# Fitting a nanobody around thioredoxin's active-site tryptophan

The most distinctive residue at this site is a tryptophan, whose broad indole ring sits just ahead of the redox-active cysteine pair. The target is thioredoxin from Dialister, and the binder is a 118-residue nanobody. Every structure and binding effect here is a computational prediction, not a measurement.

Target sequence: MIQPIKGVEKVNEVISGGNVIIGVSAPWCGYCRRLRPILEKISEEIDVPIYGLNFDEDQAVAEKYEVDTIPTLLFFRDGKPVDSIVGYGNVGYSELMEFVNKNNVK

Starting nanobody: EVQLVESGGGVVQPGGSLRLSCAASGFTISDYPMAWYRQAAGIERELIASIGDDGYIYYVDSVKGRFTISRDNSENTMYLQMNSLRAEDTGLYYCARPPPGGPGPTYWGQGTLVTVSS

Predicted structure:
Amino acid sequence: MIQPIKGVEKVNEVISGGNVIIGVSAPWCGYCRRLRPILEKISEEIDVPIYGLNFDEDQAVAEKYEVDTIPTLLFFRDGKPVDSIVGYGNVGYSELMEFVNKNNVK
Amino acid sequence: EVQLVESGGGVVQPGGSLRLSCAASGFTISDYPMAWYRQAAGIERELIASIGDDGYIYYVDSVKGRFTISRDNSENTMYLQMNSLRAEDTGLYYCARPPPGGPGPTYWGQGTLVTVSS
Repeated sequence: MIQPIKGVEKVNEVISGGNVIIGVSAPWCGYCRRLRPILEKISEEIDVPIYGLNFDEDQAVAEKYEVDTIPTLLFFRDGKPVDSIVGYGNVGYSELMEFVNKNNVK
Repeated sequence: EVQLVESGGGVVQPGGSLRLSCAASGFTISDYPMAWYRQAAGIERELIASIGDDGYIYYVDSVKGRFTISRDNSENTMYLQMNSLRAEDTGLYYCARPPPGGPGPTYWGQGTLVTVSS
């Protein structure tokens, strides 16, 4: 299950240890709505927590991690950004699982 | 040329109503997500309502049940019906065309001022 988060303080808290994914989206984003059920399924199959961040409500966070298009998944390890993927176009279950698997290392 | 022109702002008492319009040109309004933002003094613009290119409607919690977003495709115009207005609804209201989930700019109108005061 993808848990929503808000604010730079909460973001810093959830990324501080281990592997964490933050998905950045917005309510107006049709691609985000189409991706959501796929991402929810993946969140139940992997051991990396996935959090959802609203692009419009947290523009400072989006700017900090250079998110200028959505949907975007940010992969963090121990508080540091290590990879990202833009989740539109031909990005589906297989592409997202590949993204997770290549980054979910110790 | 993409152009968005807001109208309908004004001064209203608490509990009153206003209807904002956003006339669009240079594109077909039903082909894109459309949104209303507001900016109160001293804070950043916030998204308050949107209608997706797929018809999905979103409201921020503070306006749910009071505001209604709609569009009239024959007039290429988006509306925001604002009922039960409160002092905290005072601000500059912008219509916008966000990117449809890909790269590209958000297009903004010039804004229309709404003042809710006794």

Numbering is sequential along each chain, with no antibody scheme. Residues belong to the nanobody unless marked as the target's.

At the start, target W28 is surrounded by P33 in CDR1, framework L47, S50 in CDR2, and P98 and P99 in CDR3. CDR2 also meets target P27 and the helix residue R33, while framework Y37 hydrogen-bonds to target D56. CDR3 extends to the target loops carrying T69 and Y88. Each mutant is built on the best design so far and compared with it.

## The CDR2 and CDR3 loops

The first mutant, D54S with Y56H in CDR2, is predicted to lose to the starting design on binding. D54 originally forms a salt bridge with target R33, and Y56 lies against the same arginine. Serine gives up the negative charge and histidine offers a smaller ring. Either could hurt, but the mutant cannot be placed reliably enough to check.

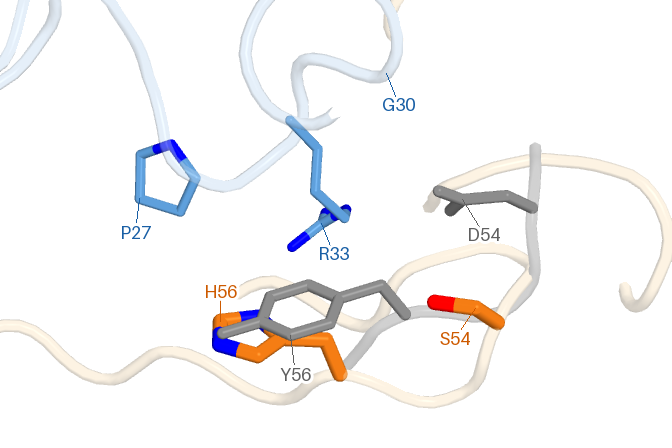
D54S and Y56H near target P27, G30 and R33, with old side chains gray, new ones orange and target residues blue. Only one of the repeated predictions is pictured each time, with dashes for its possible hydrogen bonds; the text counts only contacts that most of the models share.

Predicted binding with D53G in CDR2 and G101P in CDR3 trails that of the start. D53 only grazes target G30, and G101 skims a patch including target T69 and I70. No dependable pose emerges. The cost may lie in the backbone, since glycine frees one loop while proline constrains the other and removes an amide hydrogen.

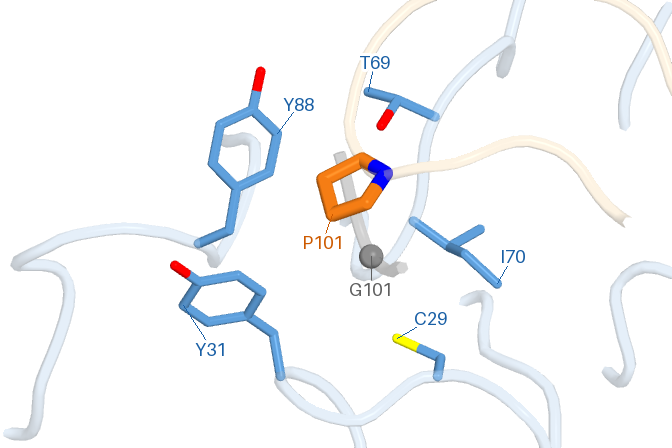
G101P beside target C29, Y31, T69, I70 and Y88.

Modeling suggests that S50I with G52L, both in CDR2, loosens binding. S50 rests against target W28, while G52 lightly brushes target W28 and R33. Larger hydrophobic side chains might crowd the indole, although the mutant's position is too uncertain to show it.

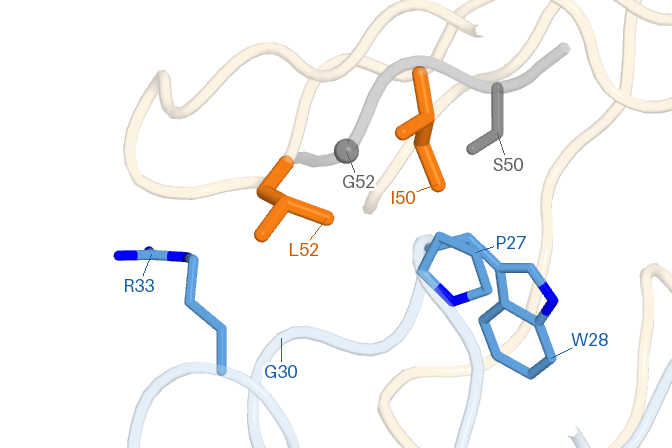
S50I and G52L near target P27, W28, G30 and R33.

With P100L and G102L in CDR3, predicted binding improves greatly, and both mutations carry forward. P100 hardly reaches target Y31, whereas L100 packs against target C29. L102 keeps the glycine's backbone hydrogen bond to target T69 and adds packing against target Y88.

Other residues adjust too. D53 gains a hydrogen bond to the backbone of target G30, D54 settles against that glycine, and P99 trades target W28 for target F55. Added nonpolar contact and release of a proline constraint plausibly seat the loop better, but neither leucine can take the credit alone.

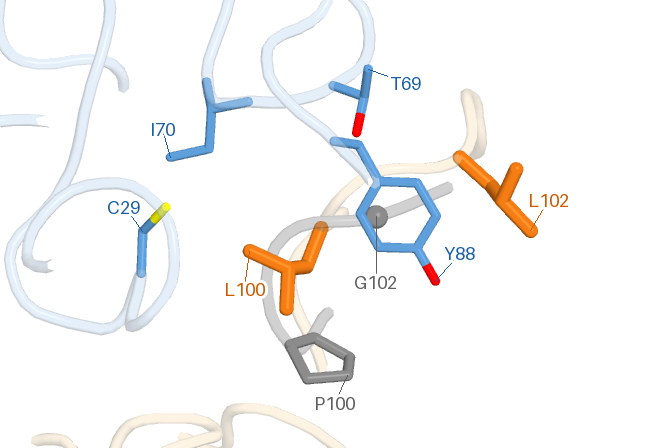
P100L and G102L with target C29, T69, I70 and Y88.

## The target helix at G30 and R33

For D54Y with P98I, predicted affinity falls far below that of the double-leucine design. Tyrosine cannot reproduce the salt bridge from D54 to target R33, and isoleucine replaces the CDR3 proline ring that lies against target W28. Proline often packs well on aromatic faces, so both losses are plausible causes, with no reliable pose to separate them.

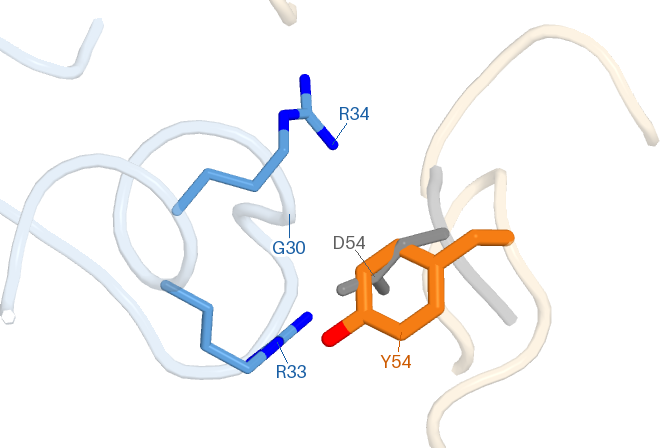
D54Y laid onto the earlier design's pose, near target G30, R33 and R34.

Under D53S and D54E, computed binding is badly impaired, and the mutant has no convincing placement. These CDR2 aspartates engage the backbone of target G30 and the charge of target R33. Serine can still hydrogen-bond and glutamate is still acidic, which suggests that reach and geometry matter as well as chemical class.

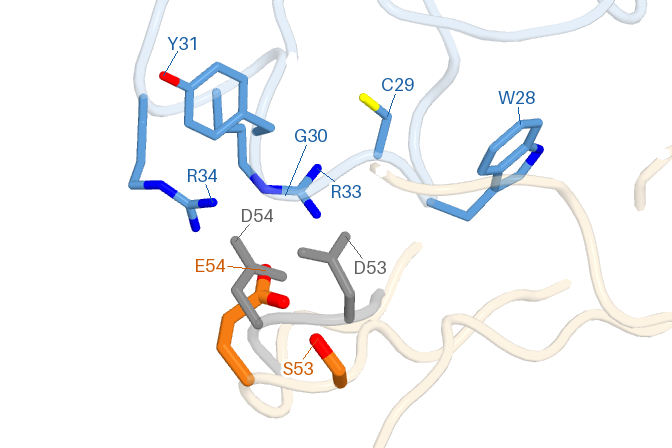
D53S and D54E overlaid on the earlier pose, beside target W28 through Y31, R33 and R34.

G52K with L100T is expected to lose heavily on binding to the best design so far. Lysine puts a long, positive side chain near target R33, while threonine shortens the side chain facing target C29 and adds a hydroxyl. Repulsion and poorer packing are reasonable guesses, given that the complex is not confidently modeled.

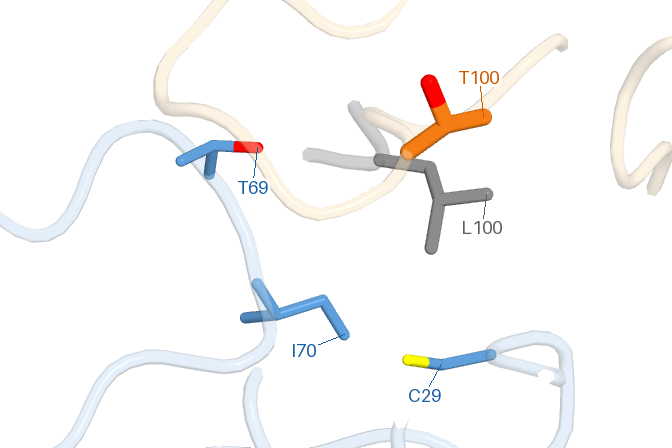
L100T overlaid on the earlier pose, with target C29, T69 and I70.

## Around target P27 and W28

Predicted binding by the CDR2 mutant S50V with Y58Q lags far behind the best design so far. V50 still meets target W28, and Q58 still meets target P27, which Y56 now touches as well. The losses appear in the framework: L47 leaves target P27 and W28, and Y37 stops packing against target D56. Keeping the local contacts apparently does not guarantee that the neighbors stay seated.

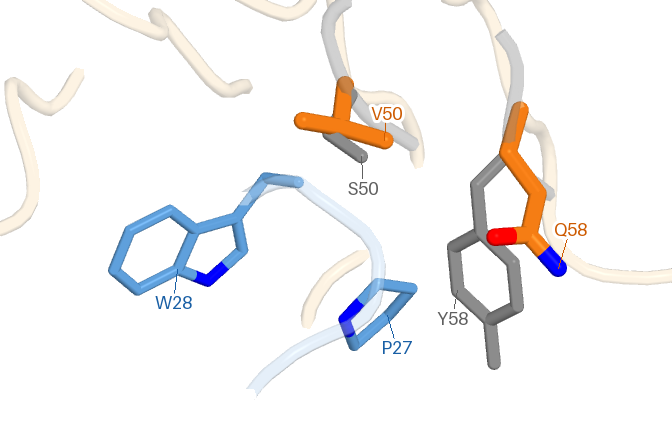
S50V and Y58Q beside target P27 and W28.

The calculation suggests that Y56T with P98A loosens binding greatly. Both mutations remove a ring, the tyrosine alongside target R33 and the proline against target W28. The smaller replacements probably cover less of those side chains, though their contacts cannot be assigned.

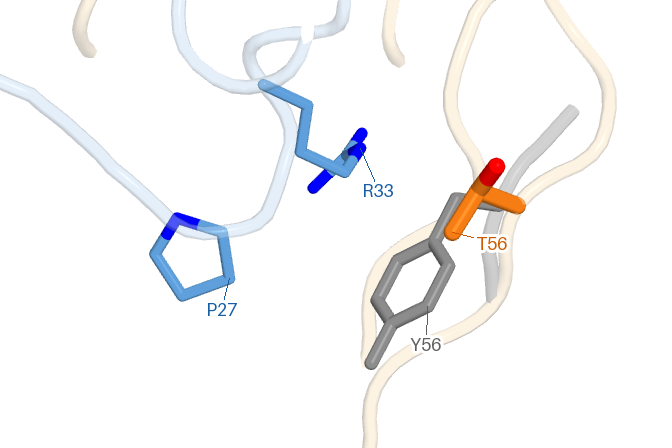
Y56T laid onto the earlier pose, near target P27 and R33.

With G52K and G101S, predicted binding worsens sharply, leaving no trustworthy pose. In the best design so far, the G101 backbone hydrogen-bonds to target T69 and to the backbone of target I70. Even a serine could disturb such a close approach, but the lysine near target R33 may equally be responsible.

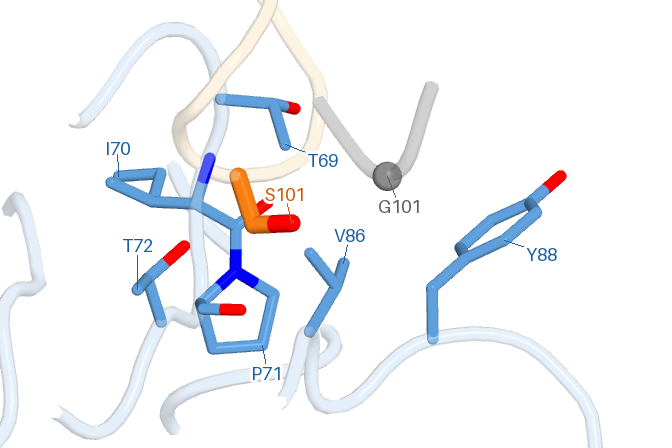
G101S overlaid on the earlier pose, with target T69 through T72, V86 and Y88.

For G52F with Y56E, computed affinity falls steeply. Locally the chemistry looks attractive: F52 packs against target W28, G30 and R33, where glycine offers almost nothing, and E56 keeps the tyrosine's contact with target R33 while adding a salt bridge. However, the nanobody shifts, pulling P33 off target W28 and Y37 off target D56. The new contacts seem to cost more than they return.

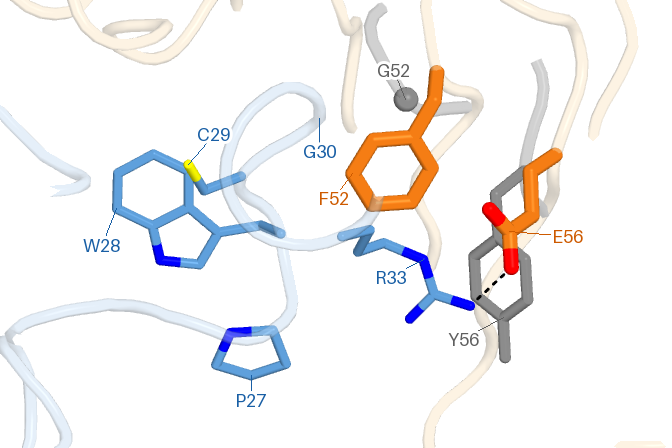
G52F and Y56E near target P27 through G30 and R33, with the old binder laid onto the new pose.

## From target C29 to the D68–I70 loop

Predicted binding under Y56T and L100D is impaired. T56 stays against target R33. D100 keeps the leucine's contact with target C29, reaches target Y31 and hydrogen-bonds to the backbone of target G30, while P99 regains target W28.

In exchange, D53 and D54 lose their hold on target G30, and G104 loses a backbone hydrogen bond with target D68. The new aspartate may be competing with CDR2 for the same stretch of backbone.

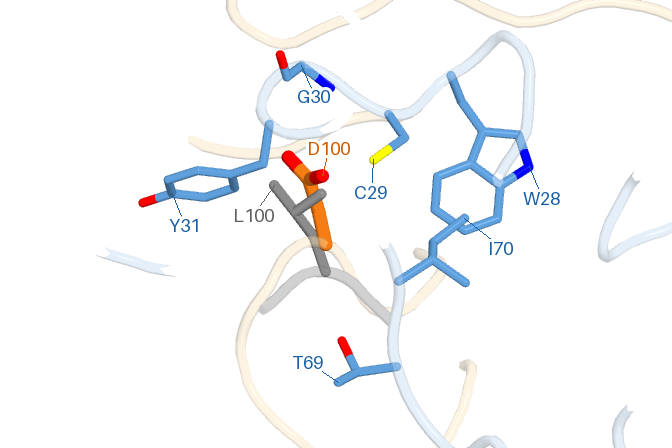
L100D with target W28 through Y31, T69 and I70.

D54S with G101E is predicted to lose by a wide margin on binding. Serine removes the charge paired with target R33, and glutamate brings a long, charged side chain to the spot where CDR3 hugs target T69 and I70. Both loops could suffer, but the mutant's arrangement is unresolved.

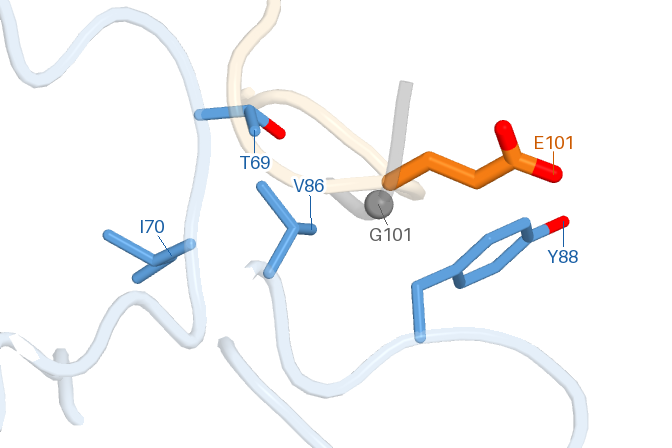
G101E overlaid on the earlier pose, beside target T69, I70, V86 and Y88.

Computed binding with P33W and D53V trails the best design so far badly. The compact CDR1 proline against target W28 becomes a bulky indole, and valine cannot make the aspartate's side-chain hydrogen bond to target G30. Without a credible pose, crowding and a lost polar anchor remain inferences.

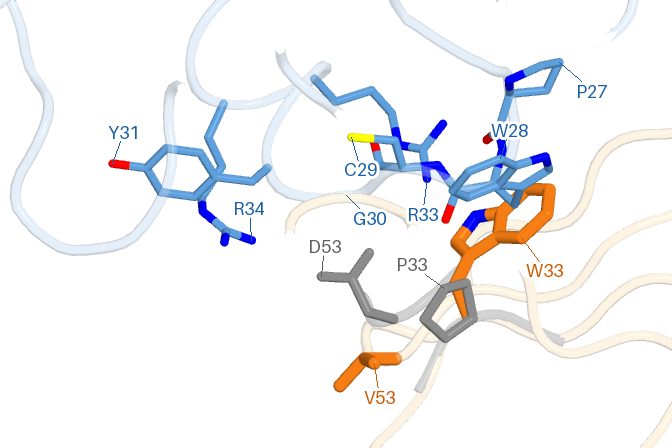
P33W and D53V laid onto the earlier pose, near target P27 through Y31, R33 and R34.

Modeling indicates that D54Q with P99R weakens binding greatly, and it yields no clear docking position. Glutamine removes the negative charge facing target R33. P99 normally nestles against target F55, D68 and T69, and a long, flexible arginine may fit poorly there despite the nearby acid.

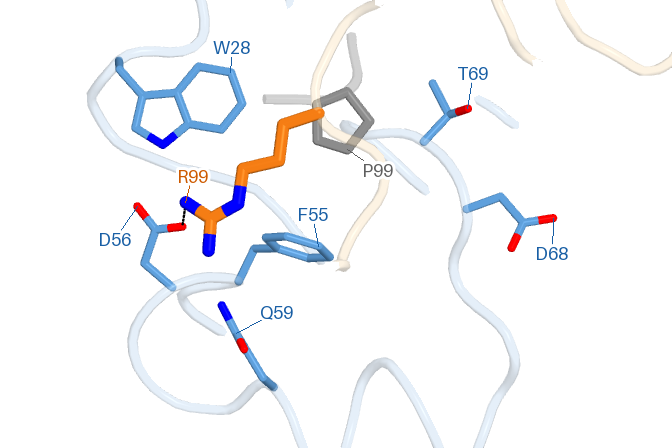
P99R with target W28, F55, D56, Q59, D68 and T69.

With L102G and P103S in CDR3, predicted binding gets much worse. The leucine's contacts with target T69 and Y88 give way to a backbone hydrogen bond with target I70, and S103 only brushes target T69, where proline packs. L100 gains backbone bonds to target G30 and Y31, but D53 and D54 release target G30, and P99 slips from target F55 back to target W28. A more flexible loop may be settling in a less useful position.

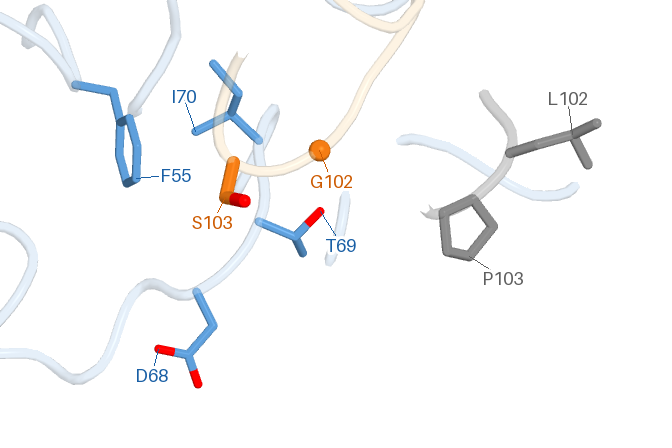
L102G and P103S near target F55, D68, T69 and I70, with the old binder laid onto the new pose.

For D54H with G101Y, expected affinity drops a long way. Histidine is mostly neutral, making it a poor substitute in the salt bridge to target R33. Tyrosine adds a large ring where the glycine backbone bonds to target T69 and I70. Either may unseat the nanobody, whose placement is uncertain.

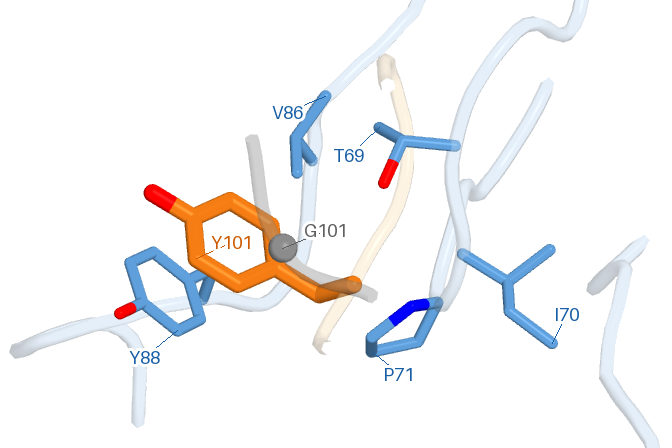
G101Y overlaid on the earlier pose, with target T69, I70, P71, V86 and Y88.

Under L100V and L102N, predicted binding is improved, and this pair replaces the leucines in the best design so far. Where L100 packs against target C29, the shorter, beta-branched valine also meets target W28 and Y31. N102 gives up packing on target Y88 but retains the backbone hydrogen bond to target T69. A snugger fit at 100 is plausible, though the mutations are not tested separately, and the contact with target Y88 appears dispensable in this pairing.

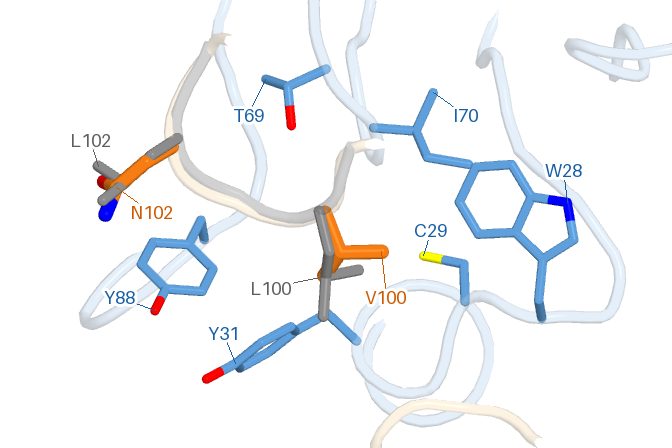
L100V and L102N with target W28, C29, Y31, T69, I70 and Y88.

Against that design, P98L with V100R is predicted to lose heavily on binding. Leucine removes the proline ring from target W28, and arginine brings length and charge to the valine's niche among target W28, C29 and Y31. A poor fit seems likely, but no reliable complex is available to confirm it.

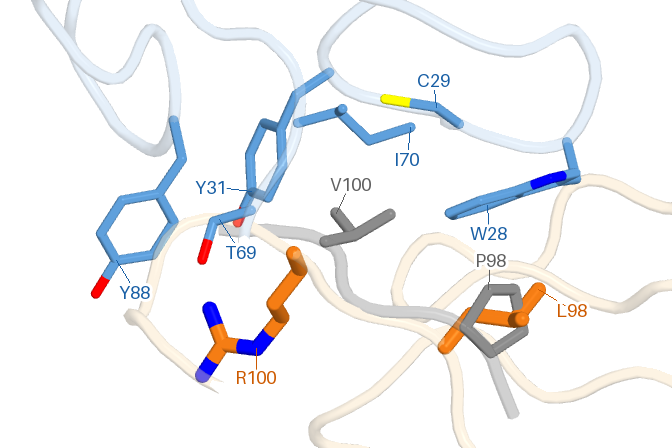
P98L and V100R with target W28, C29, Y31, T69, I70 and Y88.

## The whole interface

The best design overall differs from the start by P100V and G102N. Its predicted binding is far better than the starting nanobody's, and its interface is modeled with moderate confidence.

Final nanobody: EVQLVESGGGVVQPGGSLRLSCAASGFTISDYPMAWYRQAAGIERELIASIGDDGYIYYVDSVKGRFTISRDNSENTMYLQMNSLRAEDTGLYYCARPPVGNPGPTYWGQGTLVTVSS

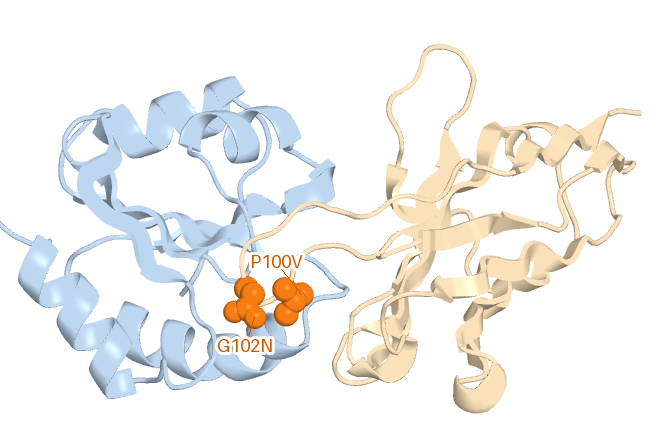
The final complex, with the target pale blue, the binder pale orange and side chains that differ from the start as orange spheres.

The predictions favor a close-fitting cradle for target W28, made of P33, L47, S50 and P98. Y58 covers target P27, and framework Y37 hydrogen-bonds to target W28 and D56. At the helix they favor short acids, with D53 bonding to the backbone of target G30 and D54 pairing with target R33, flanked by aromatic Y56. Every mutant that replaces D54 fares worse, though each carries a second mutation.

In CDR3, the favored pattern is proline at 99 against target F55, a compact hydrophobic side chain at 100 against target C29, and glycine at 101. The backbone at 101, 102 and 104 supplies hydrogen bonds to the target's D68–I70 loop, with P103 packing alongside. Position 102 accommodates leucine or asparagine.

The predictions argue against adding side chains at G52 or G101, putting charge at 100, or replacing the prolines at 33 and 98. Be wary, too, of any new local contact that pulls Y37, L47 or the CDR2 aspartates away from the target.